# Nanobody variants against an Imm33-like domain-containing protein

The target was an Imm33-like domain-containing protein from Bacillota: MIKFSDKIVTAKNVLQLDEVYLQRASDCEKGDSGWYIGSVEETEDELEAFYAYQLLKIRPSIIQVLALPYEYLVVFEKGKIKAILDDKDVDVWNGVIN

The starting nanobody, numbered sequentially along the chain, was: QLQLVESGGGLVQAGGSMRLSCAASGTDRSRPMGWHRQAPGKQRELVARILGSVTYYDDSVKGRFTISRDNTKNTVYLQMNSLKVEDTAVYYCAAKENYTPPSGENRLYWGQGTQVTVSS

Predicted structure:
């Protein structure tokens, strides 16, 4: 269960972009949510860390997906969820639930 | 550890088609994969990207190029149709390893590239 005091790792300056993806790792350290936020364009920028509560001000749309399970991947486009992929890469946002 | 091998490049006439392949090995967790290209005298630029079932294309190739992934082979393809002389470049496969804390690294893995030459 994610806590607002857990950390979220981002590529530097990625939170200013319209098109981002989030991916949650299961083997993260204590106090780390496992969430990484990157740009659709691949970058080798430095990393930043935010507490989850800081995102309420910066990108509140991201808060709605932070409780998703480990190994999920979320794609945002223009502030809206474009896709949510489960740990098998099945799109559970737009796909048929089996 | 993640290794990428491109294949499928060569010489093709304008208007023609070509399919590039990128085989990934060394990990089964690489989910963001894509194609970049570098033309002579230009910087490397993103061509297409695939994140599971979600695809992205540079505007210059939309409608002509298609990226796809074969999950059983861990291989990504770029189908290039209606090729133009301006598409001439070295094409590189790129992948990002899944986030693994406590790394301070935001690393991309690149193949060695495959030359695509479009003649008029």
């Amino acid at each position: 269960m994610i806590k607002f005091s857990d950390k979220i790792v981002t590529a530097k300056n990625v939170l200013q972009l319209d098109e981002v993806y989030l991916q949650r790792a299961s083997d993260c350290e204590k106090g780390d949510s496992g969430w990484y936020i990157g740009s659709v364009e691949e970058t080798e920028d430095e990393l930043e860390a935010f507490y989850a509560y800081q995102l309420l001000k910066i990108r509140p749309s991201i808060i709605q997906v932070l409780a998703l399970p480990y190994e999920y991947l979320v794609v945002f486009e223009k502030g809206k969820i474009k896709a949510i992929l489960d740990d098998k890469d099945v799109d559970v946002w737009n796909g048929v639930i089996n | 550890q993640l290794q990428l091998v491109e294949s499928g490049g060569g010489l093709v006439q304008a208007g023609g088609s070509m399919r590039l392949s990128c085989a990934a090995s060394g990990t089964d967790r690489s989910r963001p994969m894509g194609w970049h290209r570098q033309a002579p005298g230009k910087q490397r630029e993103l061509v297409a990207r695939i994140l599971g079932s979600v695809t992205y294309y540079d505007d210059s190739v939309k409608g002509r190029f298609t990226i796809s992934r074969d999950n059983t082979k861990n291989t990504v393809y770029l189908q290039m149709n209606s090729l133009k002389v301006e598409d001439t470049a070295v094409y590189y496969c790129a992948a990002k390893e899944n986030y693994t804390p406590p790394s301070g690294e935001n690393r991309l893995y690149w193949g060695q590239g495959t030359q695509v030459t479009v003649s008029s």

All structures and binding effects here are computational predictions rather than laboratory measurements.

## CDR3 and CDR1 side chains

All told, the Lys96Arg/Pro101Tyr variant was predicted to bind the target no differently from its parent, the starting nanobody. In CDR3, Arg96 traded a hydrogen bond to target Tyr36 for packing and formed a salt bridge with target Glu42. Tyr101 reached target Lys7 and Asp32, whereas proline had only grazed the surface. Binder Asn106, however, lost its hydrogen bond to Tyr36, so gains and losses may have cancelled. Neither mutation was kept.

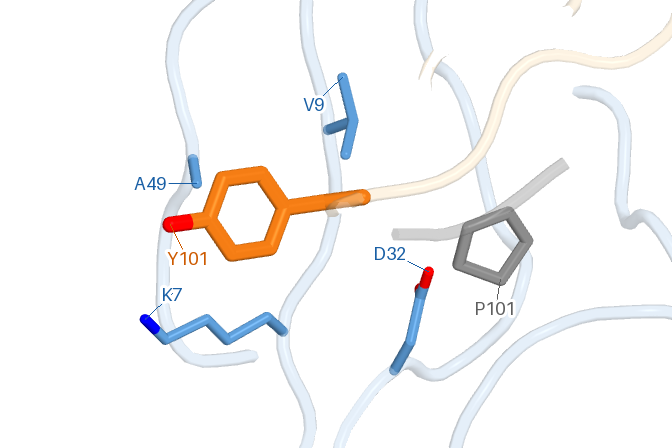
Pro101Tyr near target Lys7, Val9 and Asp32, with the old binder overlaid on the new pose, the old side chain gray, the new one orange and target residues blue. Each close-up shows one of several predicted models, with close polar atoms joined by dashes; some don't hold up in repeat predictions, and the text doesn't count them.

Here's what Arg29Asn did to this binder: it left predicted affinity unchanged. Neither residue held a stable target contact from this CDR1 position, which probably explains the indifference. The parent retained arginine.

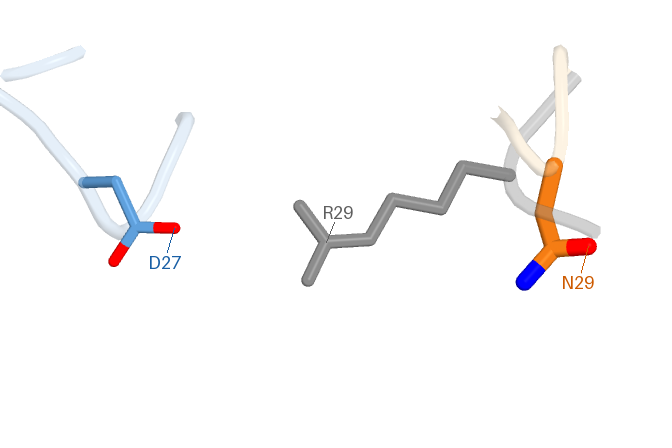
Arg29Asn with target Asp27.

The computed effect of Pro102Tyr on binding was neutral. The CDR3 proline had rested against target Glu29, and tyrosine extended that contact to Asp27 and Cys28, hydrogen bonding to the Cys28 backbone. Covering more of this target loop apparently bought little, and the mutation was dropped.

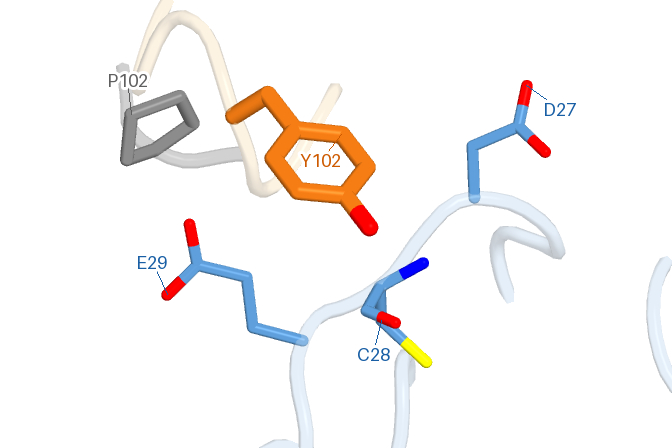
Pro102Tyr with target Asp27, Cys28 and Glu29.

When Gly104Ala and Glu105Lys were introduced, the predicted verdict was improvement, and this design became the parent. Both CDR3 positions went from no lasting contact to merely brushing target Leu47, so direct contacts explain little. In CDR1, Arg29 gained a salt bridge to target Glu71 and Ser30 bonded to target Asp89, while Arg31 lost contacts. Lysine may suit this acidic target better than glutamate, and alanine may stiffen the loop, but neither was tested alone.

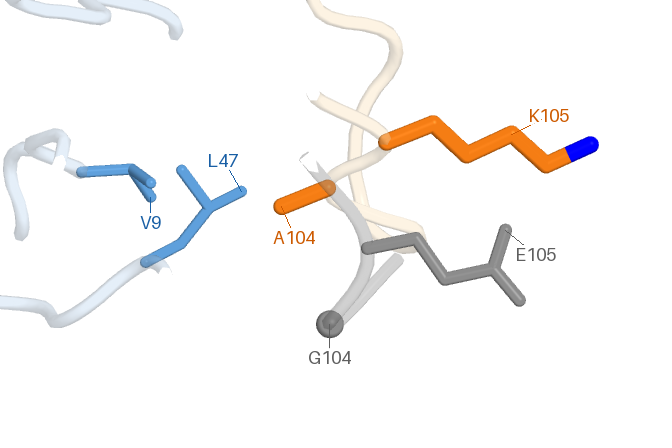
Gly104Ala and Glu105Lys with target Val9 and Leu47.

## CDR1, and CDR3 around target Tyr36

With Ser30Val and Pro32Tyr in place, modelled binding was weaker than for the parent. Valine lost serine's hydrogen bonds to target Gln23 and Asp89. Tyr32 bonded to the backbone of target Val40 but gave up proline's contact with target Tyr21, and binder Gly34 and His36 lost their bonds to target Glu42. Either CDR1 mutation could have been responsible, and both were discarded.

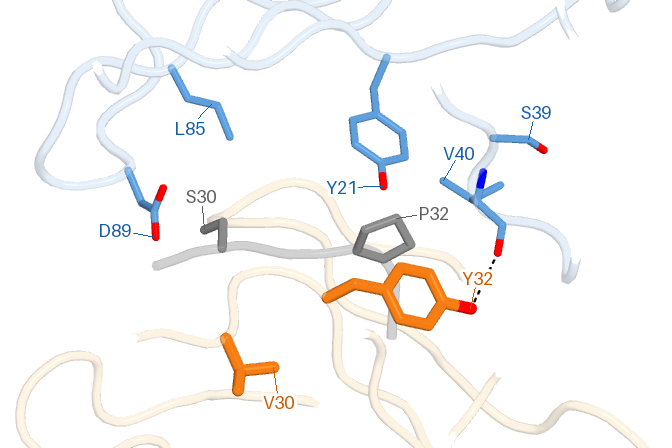
Ser30Val and Pro32Tyr with target Tyr21, Val40 and Asp89.

Overall, the Ser30Asn/Asn106His variant was predicted to bind more weakly and was set aside. His106 preserved asparagine's contacts with target Tyr36 and Asp45. Asn30 lay against target Leu85 and Asp89, but lacked serine's side-chain bond to Asp89 and backbone bond to target Gln23. Those losses might matter, although a poorer fit of the bulkier histidine cannot be excluded.

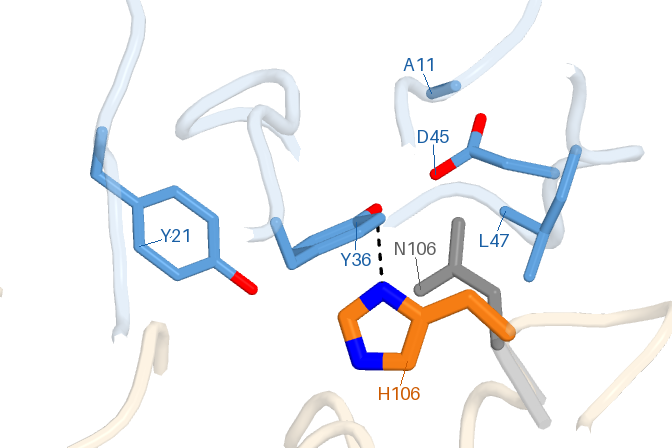
Asn106His with target Tyr36, Asp45 and Leu47.

Here's what Tyr99Leu and Leu108Phe did together: they lowered predicted affinity. In CDR3, Leu99 touched target Tyr36 and Leu47 but no longer reached Val9. Phe108 covered the same target stretch as leucine, Glu42 to Glu44, adding a backbone hydrogen bond. The pose also shifted and CDR1 contacts rearranged, making the cause hard to assign. The parent stood.

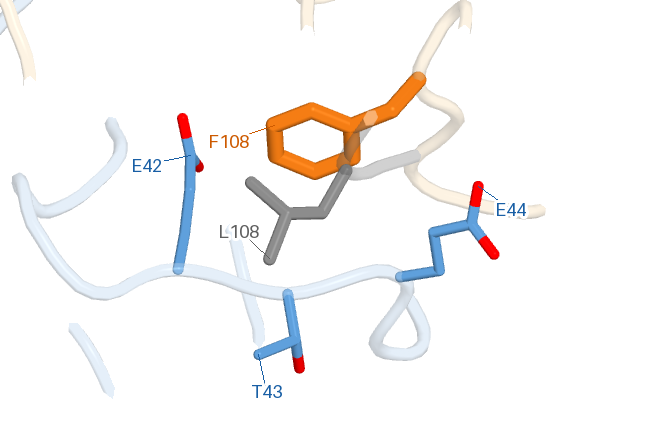
Leu108Phe with target Glu42, Thr43 and Glu44.

The modelled effect of Asn106Ile on binding was favorable. Isoleucine gave up the hydrogen bond to target Tyr36 but still leaned on that residue, and the main-chain bond with target Asp45 survived. A branched, nonpolar side chain plausibly suits the aromatic surface and costs less to remove from water than an amide. This design became the parent.

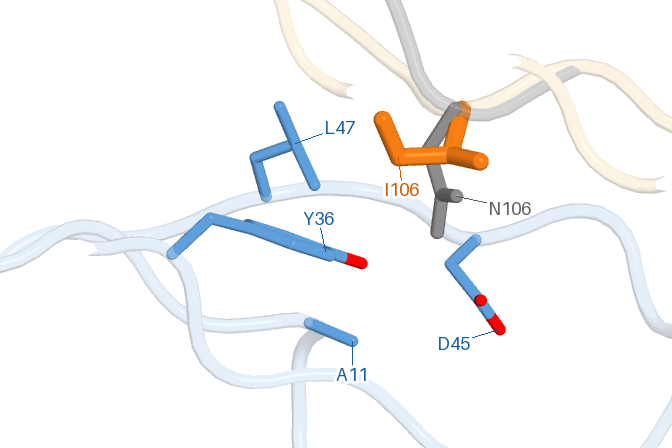
Asn106Ile with target Ala11, Tyr36, Asp45 and Leu47.

Once Ala104Thr was introduced, the computed verdict was no change. Alanine had only skimmed target Glu46 and Leu47, whereas threonine formed a main-chain hydrogen bond with Leu47. That bond made no use of the new hydroxyl and apparently added little, so alanine stayed.

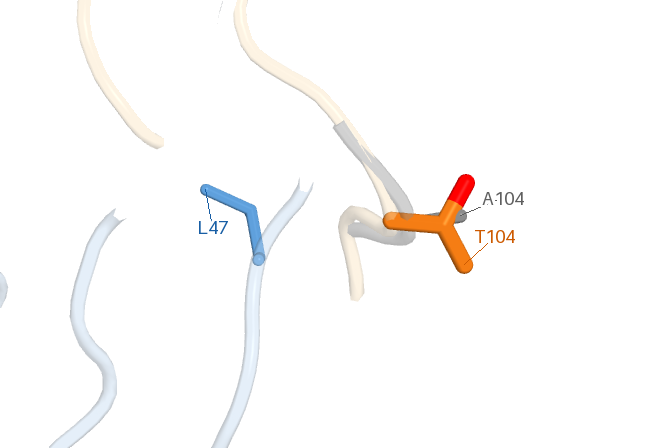
Ala104Thr with target Leu47.

With Tyr99Ser in place, predicted binding was weaker than the parent's. Tyrosine had spanned target Val9, Tyr36 and Leu47, while serine made no persistent contact. Uncovering this hydrophobic patch was the likely cost, although CDR1 contacts also moved. Serine was rejected.

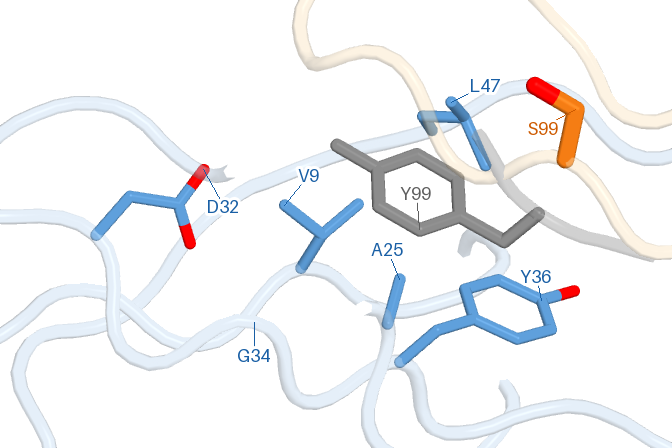
Tyr99Ser with target Val9, Tyr36 and Leu47.

On balance, the Tyr99Phe variant was expected to bind no differently from the parent. Phenylalanine retained the contacts with target Val9, Tyr36 and Leu47. Alongside the serine and leucine designs, this suggested that the ring mattered and its hydroxyl was dispensable. The parent kept tyrosine.

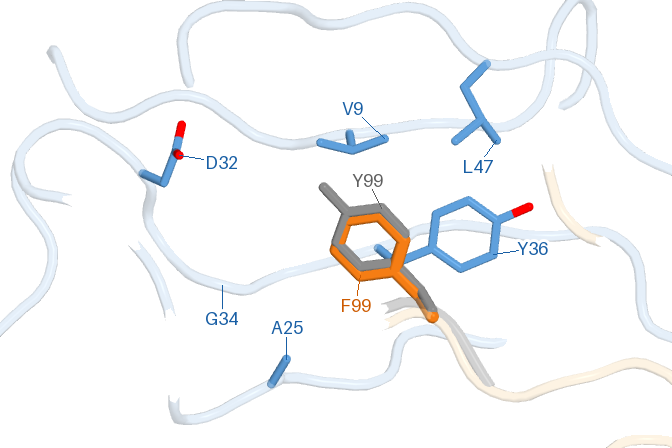
Tyr99Phe with target Val9, Tyr36 and Leu47.

## CDR1 and CDR3 along the acidic loops

What Arg29Tyr and Met33Lys did to this binder was lower its computed affinity. Tyr29 hydrogen bonded to target Asp89 but could not replace arginine's salt bridges to Glu71 and Asp89. Lys33, like methionine, hardly met target Glu42. Lost charge pairing is plausible, but Arg29Asn had been neutral in the starting design, where those bridges were absent, and Lys33 might instead have disturbed the nanobody's own packing. Neither was carried forward.

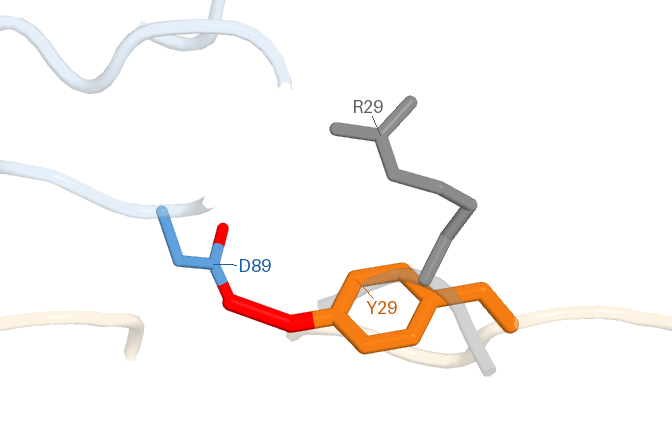
Arg29Tyr with target Asp89, the old binder overlaid on the new pose.

The predicted effect of Ile106Val was neutral. Valine maintained the packing against target Tyr36 and the main-chain bond to target Asp45, consistent with either branched aliphatic residue serving here. Isoleucine remained.

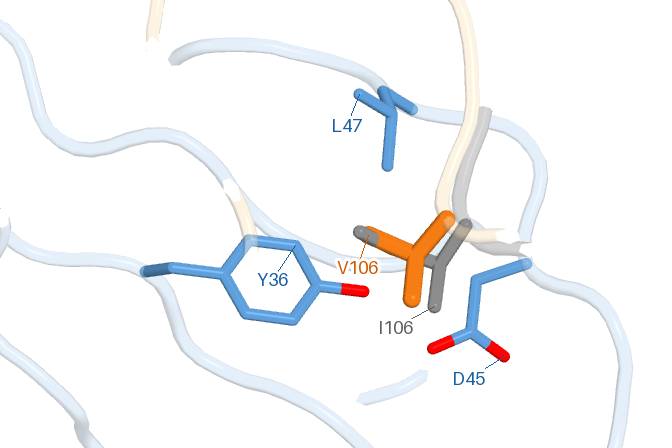
Ile106Val with target Tyr36, Asp45 and Leu47.

When Met33Ala was introduced, the modelled verdict was no change. Both side chains made only glancing contact with target Glu42, and neighboring CDR1 residues exchanged some hydrogen bonds for others. Methionine's bulk seemed unnecessary for binding, but the parent was unchanged.

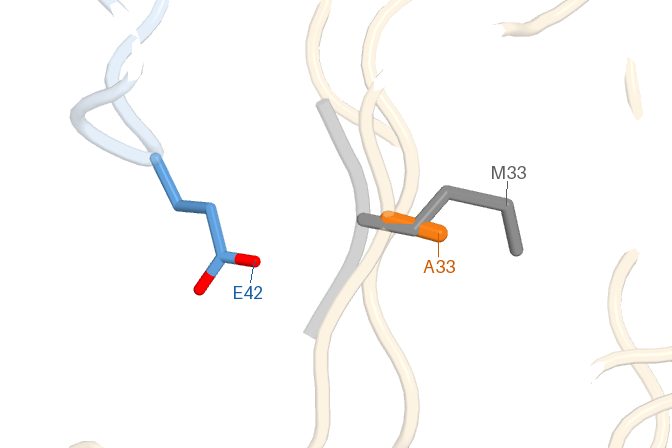
Met33Ala with target Glu42.

With Pro32Leu in place, binding was predicted to be stronger than for the parent, and the mutation was kept. Leucine settled against target Val40 and Glu42, where proline had met Tyr21 and Val40. Binder Arg31 regained contact with target Leu73 and the backbones of Glu71 and Asp86, while binder Arg29 and Ser30 lost hydrogen bonds. Similar rearrangements had appeared in neutral and weaker designs, so leucine's own fit, or release of proline's backbone constraint, seems the likelier explanation.

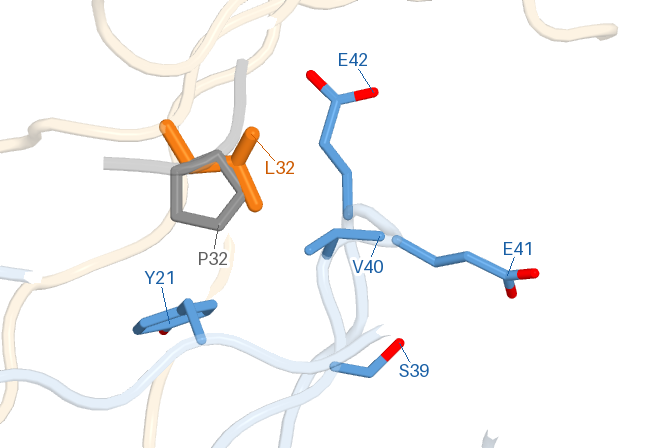
Pro32Leu with target Tyr21, Val40 and Glu42.

All told, the Arg107Lys variant was computed to bind no differently. Both CDR3 side chains were positive and only grazed target Glu44, so there was presumably little to gain or lose. Arginine was retained.

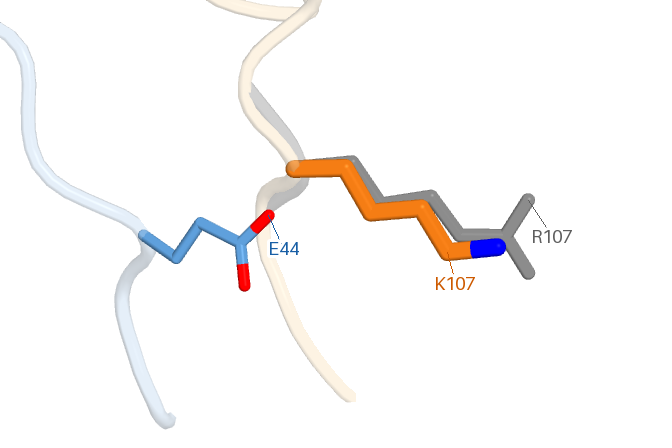
Arg107Lys with target Glu44.

## The whole interface

The best design carried Pro32Leu, Gly104Ala, Glu105Lys and Asn106Ile. It had a confidently modelled interface and was predicted to bind far better than the start.

Its sequence was: QLQLVESGGGLVQAGGSMRLSCAASGTDRSRLMGWHRQAPGKQRELVARILGSVTYYDDSVKGRFTISRDNTKNTVYLQMNSLKVEDTAVYYCAAKENYTPPSAKIRLYWGQGTQVTVSS

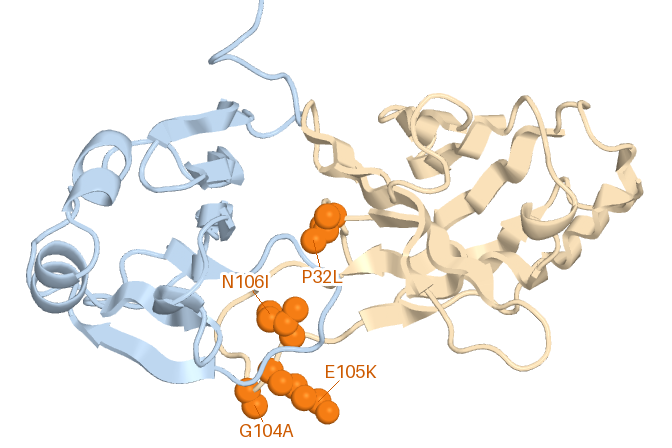
The final complex, with the target pale blue, the binder pale orange and side chains that differ from the start as orange spheres.

For this target, the predictions favor an aromatic ring at binder position 99 over target Val9, Tyr36 and Leu47, isoleucine or valine at 106 against Tyr36, and leucine at 32 beside target Val40. They also favor binder Ala104 and Lys105 as a pair. In the final model, binder Arg29 and Arg31 paired with target Asp89, and binder Leu108 lay along target Glu42 to Glu44. Arg49, Leu51 and Val54 in CDR2 also made contact but were never varied.

The predictions argue against a small polar residue at 99 and against the tested pairs at 30/32, 30/106, 99/108 and 29/33, whose individual contributions remain unresolved. They give no reason to chase extra contacts with tyrosine at 102 or threonine at 104, and instead favor well-fitted nonpolar side chains flanked by positive charge near the target's acidic loops.